Biochemist: The target is a signal transduction histidine kinase dimerisation/phosphoacceptor domain-containing protein from Tautonia, possibly just one domain of it.

Target sequence: MTGPNHVREMVHDLRNRLTAIASAAIAIRKSNFDPELSEEMVEIIRNTIDRATETLNGLSQEYPGEER

Starting nanobody, numbered sequentially along the chain: EVQLVESGGGLVQPGGSLRLSCAASGRTISVALLGWFRQAPGKGRELVASIFARGGKTYYPDSVEGRFTISRDNAKRMVYLQMNSLRAEDTAVYYCAALLKDSSGDYSIYWGQGTQVTVSS

Predicted complex (target, then binder):
């Protein structure tokens, strides 16, 4: 079930989400903090962080580390 | 499924111009940002232009500002990159990218497959 291709796909997904977050943050700064555009970008950042967290939580379930 | 397809790359002499096009297809709920990246051999991807879907504000790094212009046509679902005063260091594979909400309701960044631009005498 799991293998190098699965991990590679999850890493790719996380990298894409980080790129989306960075792009939105740059957009806020370059809009000179326009309120409407900034609010839209902050919503995107929050949503994208939530999705990345879901991916990370899924990894923790598939690859449980030493907890005890 | 969202797809992006670039076109318009080619060979051009220094000082010349090219216009890249990017066609978007697939179901989307909303587009937030559109942009162009490039990747030269042995280097990472570099953002060279972006545009807000709302309001149309643009961003360019210093390396291309004044020479490159991003634009869009919402009716045709197209984004363009006009490249003027091209230099050898602009040689790269150019990628269209979009930050958008697809039919799944999540924001993601989507990439085209790239188009080669070669600036050589």
């Amino acid at each position: 079930m799991t293998g190098p291709n699965h991990v590679r796909e999850m890493v790719h997904d996380l990298r894409n989400r980080l790129t989306a977050i960075a792009s939105a943050a740059i957009a806020i700064r370059k809009s000179n903090f326009d309120p409407e555009l900034s609010e839209e970008m902050v919503e995107i950042i929050r949503n994208t962080i939530d999705r990345a967290t879901e991916t990370l939580n899924g990894l923790s379930q598939e690859y449980p580390g030493e907890e005890r | 499924e969202v797809q992006l397809v670039e076109s318009g790359g080619g060979l051009v002499q220094p000082g010349g111009s090219l216009r890249l096009s990017c066609a978007a297809s697939g179901r989307t709920i909303s587009v937030a940002l559109l942009g162009w990246f490039r990747q030269a051999p042995g280097k990472g991807r570099e953002l060279v232009a972006s545009i807000f879907a709302r309001g149309g504000k643009t961003y360019y790094p210093d390396s291309v500002e004044g020479r490159f212009t991003i634009s869009r046509d919402n009716a045709k679902r197209m984004v363009y990159l006009q490249m003027n005063s091209l230099r050898a260091e602009d040689t790269a594979v150019y990628y269209c990218a979009a930050l958008l909400k697809d039919s799944s309701g999540d924001y993601s960044i989507y990439w085209g497959q790239g188009t080669q631009v070669t600036v050589s005498s």

Structural biologist: All structures and binding outcomes here come from computation, not measurement.

Biochemist: What do R54G in the binder's CDR2 and I109M in its CDR3 do?

Structural biologist: They are expected to leave affinity about unchanged, so the start remains the incumbent. Neither sequence settles into a reliable pose, leaving no contacts to interpret.

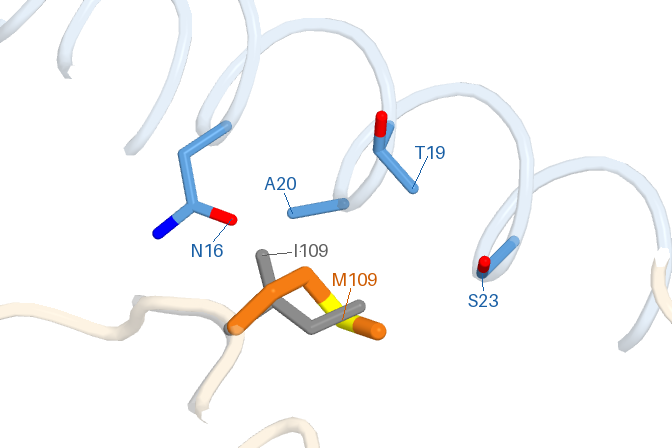
I109M near target N16, T19, A20 and S23, with the old side chain gray, the new one orange and target residues blue. Throughout, dashed lines are the polar contacts of just the one model drawn; the text counts only contacts that most of the models share.

Biochemist: What about G55N in CDR2 with D106Y in CDR3?

Structural biologist: This pair is expected to enhance affinity and becomes the incumbent. A defined pose appears, with binder N55 against target L37, while Y106 lies on target R51 and hydrogen-bonds to E54. Tyrosine offers both a broad ring and a hydroxyl, though either edit could be responsible.

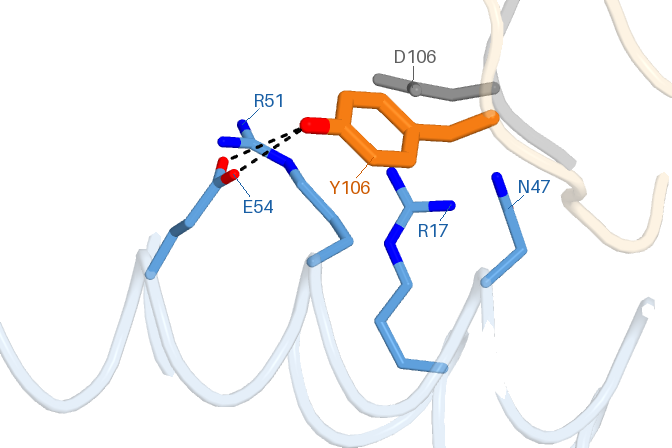
D106Y with target R17, N47, R51 and E54.

Biochemist: And A32M, in CDR1?

Structural biologist: Expected affinity falls sharply, so we keep alanine. It only grazes target E40, M41 and I44, and with methionine the pose becomes uncertain. There is probably too little room for a long side chain.

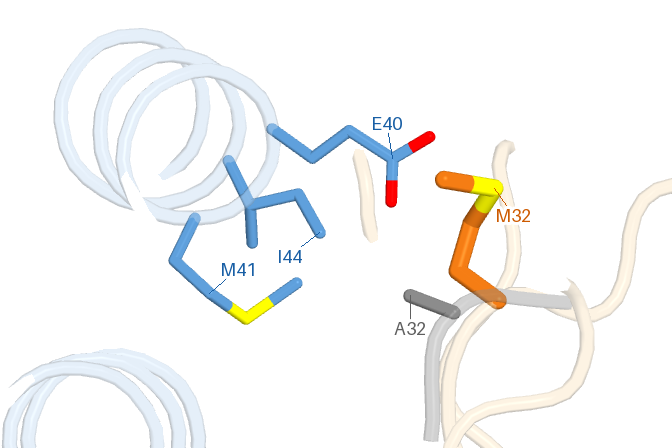
A32M with target E40, M41 and I44.

Biochemist: How do Y107W and I109Y fare in CDR3?

Structural biologist: They are expected to enhance affinity greatly, and both join the incumbent. Binder W107 keeps tyrosine's backbone hydrogen bonds to target R17 and N47 and its packing against I44 and N47. Where isoleucine meets only target T19, Y109 also covers A20 and S23. Binder G105 and W111 gain hydrogen bonds to target N47 and N16, and Y59 reaches target A27, although K57 leaves target L37. Larger rings plausibly fill the helical surface better, but their contributions aren't separated.

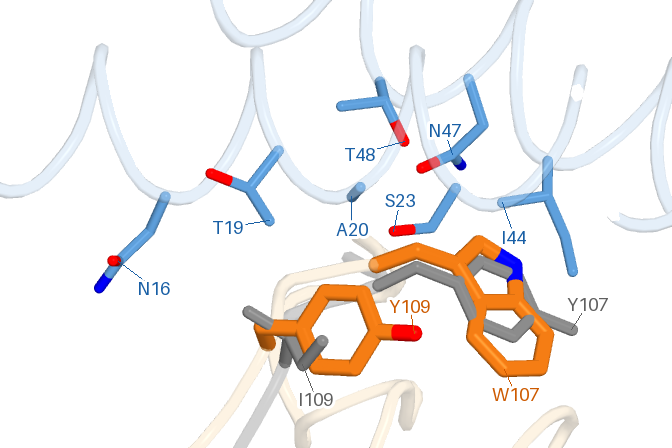
Y107W and I109Y with target N16, T19, A20, S23, I44, N47 and T48.

Biochemist: Suppose that loop takes L99I and G105P.

Structural biologist: A large reduction in affinity is expected, and neither is kept. In the incumbent, L99 sits against target A20 and I44, and the G105 backbone bonds to target N47. The variant has no dependable pose. Isoleucine branches closer to the backbone, while proline restricts the loop and lacks an amide hydrogen; either might disturb the fit.

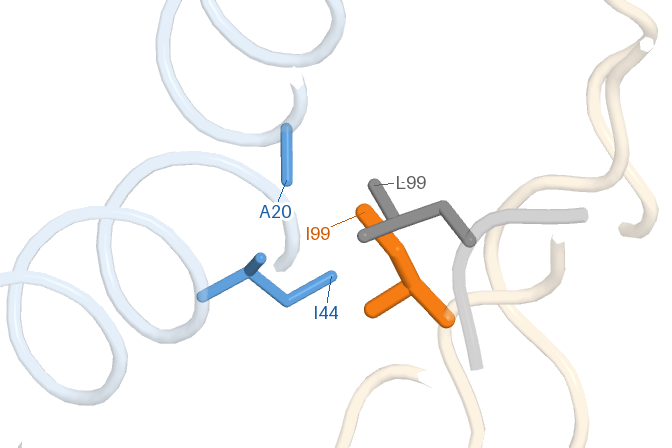
L99I with target A20 and I44.

Biochemist: What happens with F52M in CDR2 and G105Q?

Structural biologist: Little change in affinity is expected, so the incumbent stays. Binder F52 contacts target A27, S31, L37 and M41; methionine keeps all but M41 and adds K30. Q105 merely brushes target N47, losing the backbone bond, while binder Y59 picks up target I26. A flexible hydrophobic chain seems able to replace the ring here.

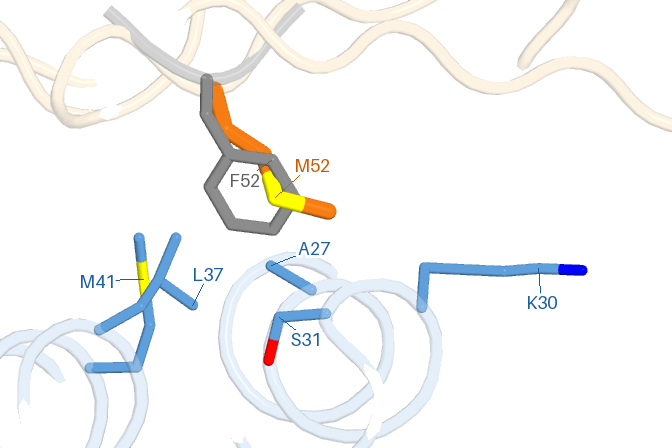
F52M with target A27, K30, S31, L37 and M41.

Biochemist: And Y59E in CDR2 with S108N in CDR3?

Structural biologist: That design is expected to reduce affinity substantially and is dropped. Binder Y59 spans target A27 and K30, whereas glutamate retains only K30. Position 108 remains in light contact, trading target A20 for D13, and binder G105 loses its bond to target N47. Losing the ring's coverage may matter more than bringing an acid near lysine.

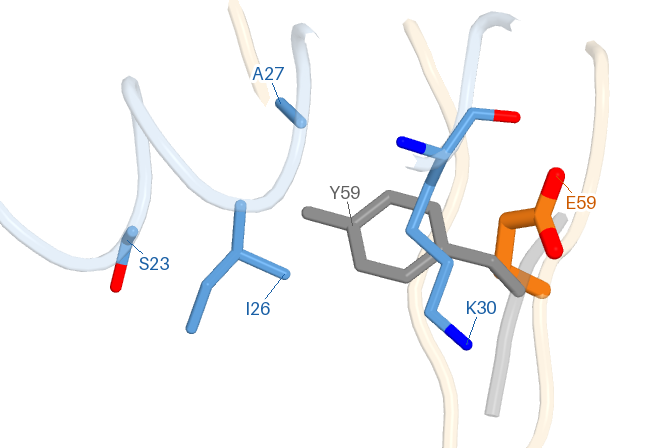
Y59E with target S23, I26, A27 and K30.

Biochemist: What of G105N with Y106R?

Structural biologist: We expect much lower affinity, so the incumbent stands. N105 has no stable contact. Arginine abandons tyrosine's target partners N47, R51 and E54 for a salt bridge with D13, beside the like-charged R17. Binder W107 and W111 lose their hydrogen bonds to target N47 and N16. One new ion pair apparently cannot offset that rearrangement.

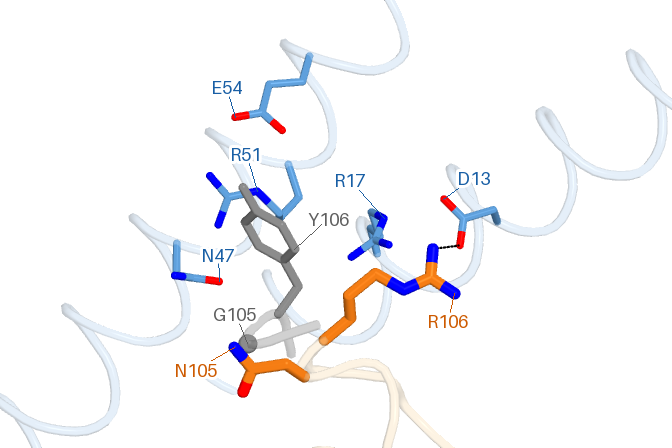
Y106R and G105N with target D13, R17, N47, R51 and E54.

Biochemist: How about L99E with Y106F?

Structural biologist: Affinity is expected to drop steeply, and both are discarded. No trustworthy pose remains. Glutamate would put charge against nonpolar target A20 and I44, while phenylalanine lacks the hydroxyl that bonds to target E54. Burying charge seems the costlier change, but that is an inference.

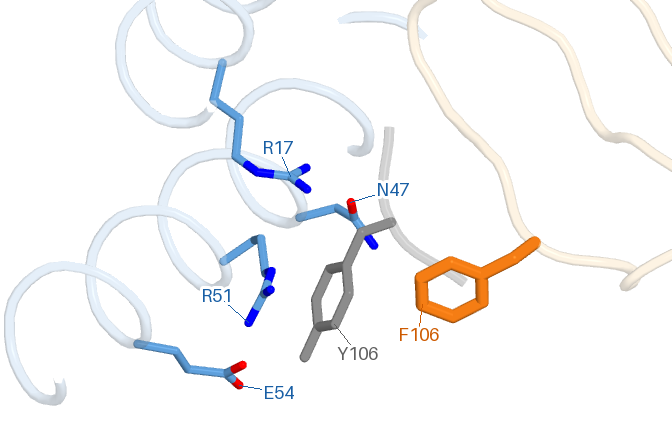
Y106F laid onto the incumbent's pose, with target R17, N47, R51 and E54.

Biochemist: And Y106F paired with Y109T?

Structural biologist: These edits are expected to reduce affinity and aren't kept. F106 retains target R51 but loses N47 and E54. T109 hydrogen-bonds to target S23, giving up the ring's packing across T19, A20 and S23. The pose shifts: binder K57 gains a salt bridge with target D34, while binder L33 leaves target A27 and M41. The new contacts seem not to repay the lost ones.

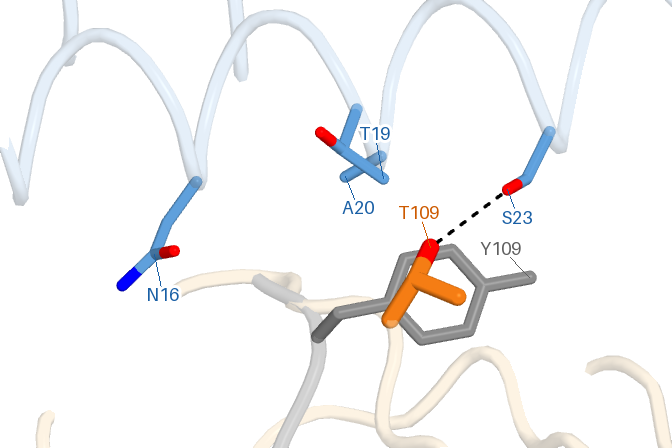
Y109T with target N16, T19, A20 and S23.

Biochemist: What follows from F52L and W107E?

Structural biologist: Expected affinity is far lower, and the incumbent holds. The model cannot place this binder with confidence. Leucine shrinks the side chain facing target A27, L37 and M41, and glutamate replaces a large ring with charge beside target I44. Either could undermine the packing.

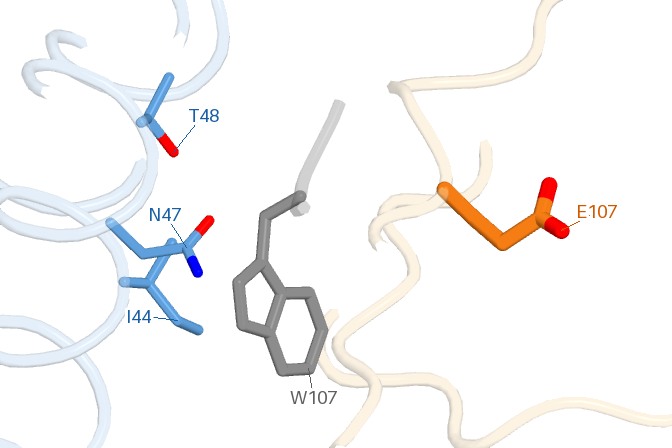
W107E laid onto the incumbent's pose, with target I44, N47 and T48.

Biochemist: What does Y109M do by itself?

Structural biologist: It is expected to reduce affinity greatly, so tyrosine stays. Of target T19, A20 and S23, methionine reaches only A20, and binder Y59 loses target A27. This isolates position 109, suggesting that a broad ring suits these small residues better than a slender chain.

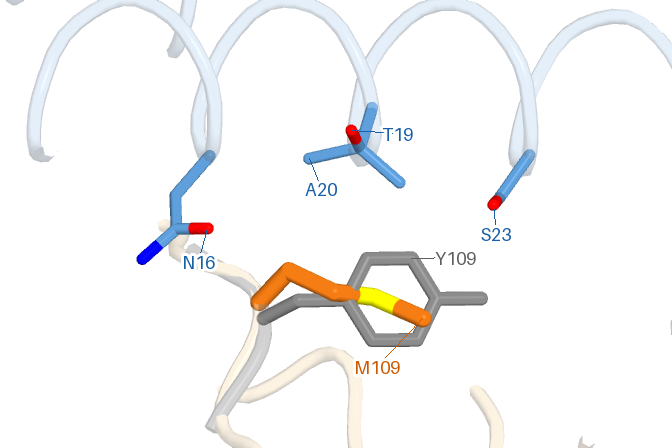
Y109M with target N16, T19, A20 and S23.

Biochemist: And F52W with Y106D?

Structural biologist: A steep fall in affinity is expected, and neither carries forward. Despite its size, W52 keeps only target A27 and L37, losing S31 and M41. D106 forms a salt bridge with target R51 but gives up N47 and E54. Binder R54, Y59 and G105 also lose contacts, so added bulk and complementary charge seem poor substitutes for fit.

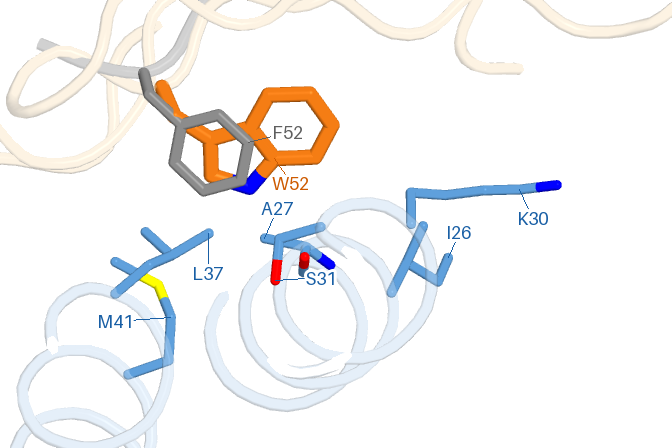
F52W with target I26, A27, K30, S31, L37 and M41.

Biochemist: How does S108K fare?

Structural biologist: This edit is expected to enhance affinity and enters the incumbent. Serine only skims target N16, R17 and A20, whereas lysine packs along R17, and binder D102 gains a salt bridge to that arginine. Lysine's long stem may help organize this patch despite its positive charge. That apparently outweighs binder F52 leaving target M41 and W111 losing its bond to target N16.

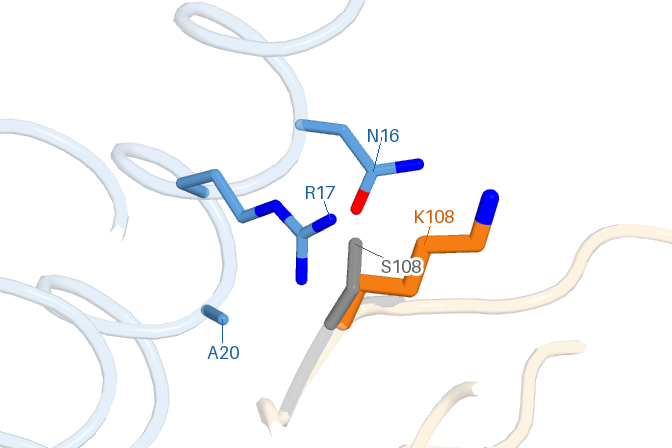
S108K with target N16, R17 and A20.

Biochemist: What about F52Y and K57H, both in CDR2?

Structural biologist: Affinity is expected to stay about level, so the incumbent remains. Y52 keeps target L37, trades A27 and S31 for E40 and M41, and hydrogen-bonds to E40. Binder K57 only brushes target K30, S31 and N32, and histidine makes no lasting contact. Neighboring contacts reshuffle, with gains and losses seemingly balanced.

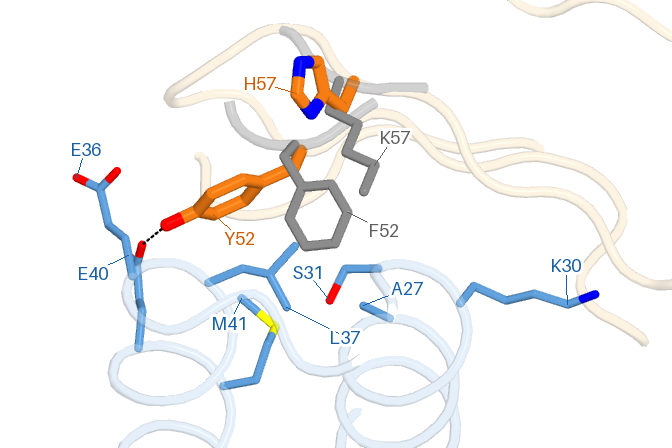
F52Y and K57H with target A27, K30, S31, E36, L37, E40 and M41.

Biochemist: And K57S with Y109I?

Structural biologist: The pair is expected to reduce affinity sharply and is set aside. S57 just grazes target L37. I109 retains the backbone bond to target N16 and packing on T19 and A20, but loses tyrosine's packing and hydrogen bond at S23. Binder D102's salt bridge and Y60's backbone bond to target K30 disappear too. This fits a preference for tyrosine at 109, although K57S may contribute.

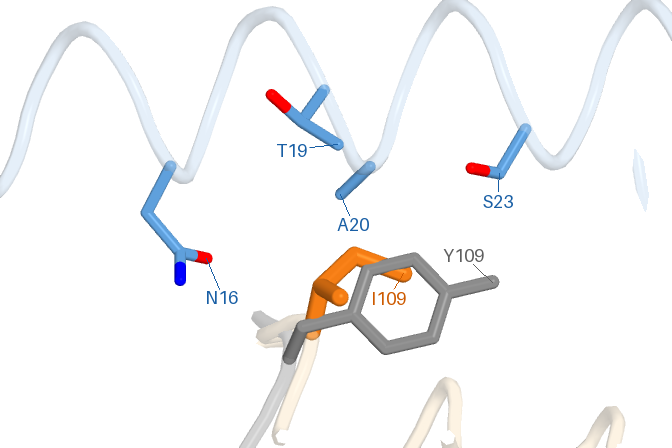
Y109I with target N16, T19, A20 and S23.

Biochemist: What comes of F52Y with Y106N?

Structural biologist: Much lower affinity is expected, so neither is adopted. The pose shifts, with Y52 leaving target A27 and S31 to hydrogen-bond with E40 and the E36 backbone. N106 bonds to target R51 but loses tyrosine's packing against N47, and binder Y60 releases target K30. Since F52Y is tolerated alongside K57H, Y106N is the likelier cause, though it isn't isolated.

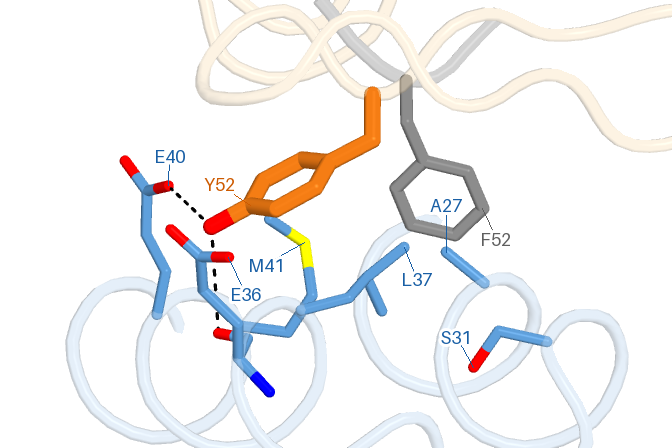
F52Y with target A27, S31, E36, L37, E40 and M41.

Biochemist: Which design is best overall?

Structural biologist: The one carrying G55N, D106Y, Y107W, S108K and I109Y. It has a confidently modelled interface and is expected to enhance affinity greatly over the start.

Its sequence: EVQLVESGGGLVQPGGSLRLSCAASGRTISVALLGWFRQAPGKGRELVASIFARNGKTYYPDSVEGRFTISRDNAKRMVYLQMNSLRAEDTAVYYCAALLKDSSGYWKYYWGQGTQVTVSS

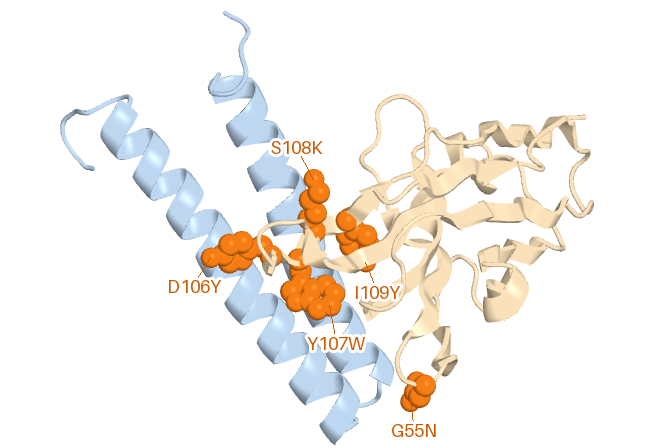
The final complex, with the target pale blue, the binder pale orange and side chains that differ from the start as orange spheres.

Biochemist: So what does this target want from a binder?

Structural biologist: The predictions favor aromatic coverage of its helices by CDR3: Y109 across target T19, A20 and S23, W107 against I44 and N47, and Y106 along N47 and R51. Backbone hydrogen bonds to target N16, R17 and N47 support that loop. Binder L99 supplies nonpolar packing on target A20 and I44, while K108 and D102 engage target R17.

Around target A27, K30, L37 and M41, they favor hydrophobic contact from binder L33, F52 and Y59, with R54 pairing with target E40. Position 52 appears to tolerate methionine or tyrosine.

They disfavor methionine in place of the small A32 and swapping Y109 for nonaromatic residues. With less certainty, because the edits come in pairs, they also argue against acids at 59, 99 or 107, proline at 105, and trading Y106's ring for a salt bridge.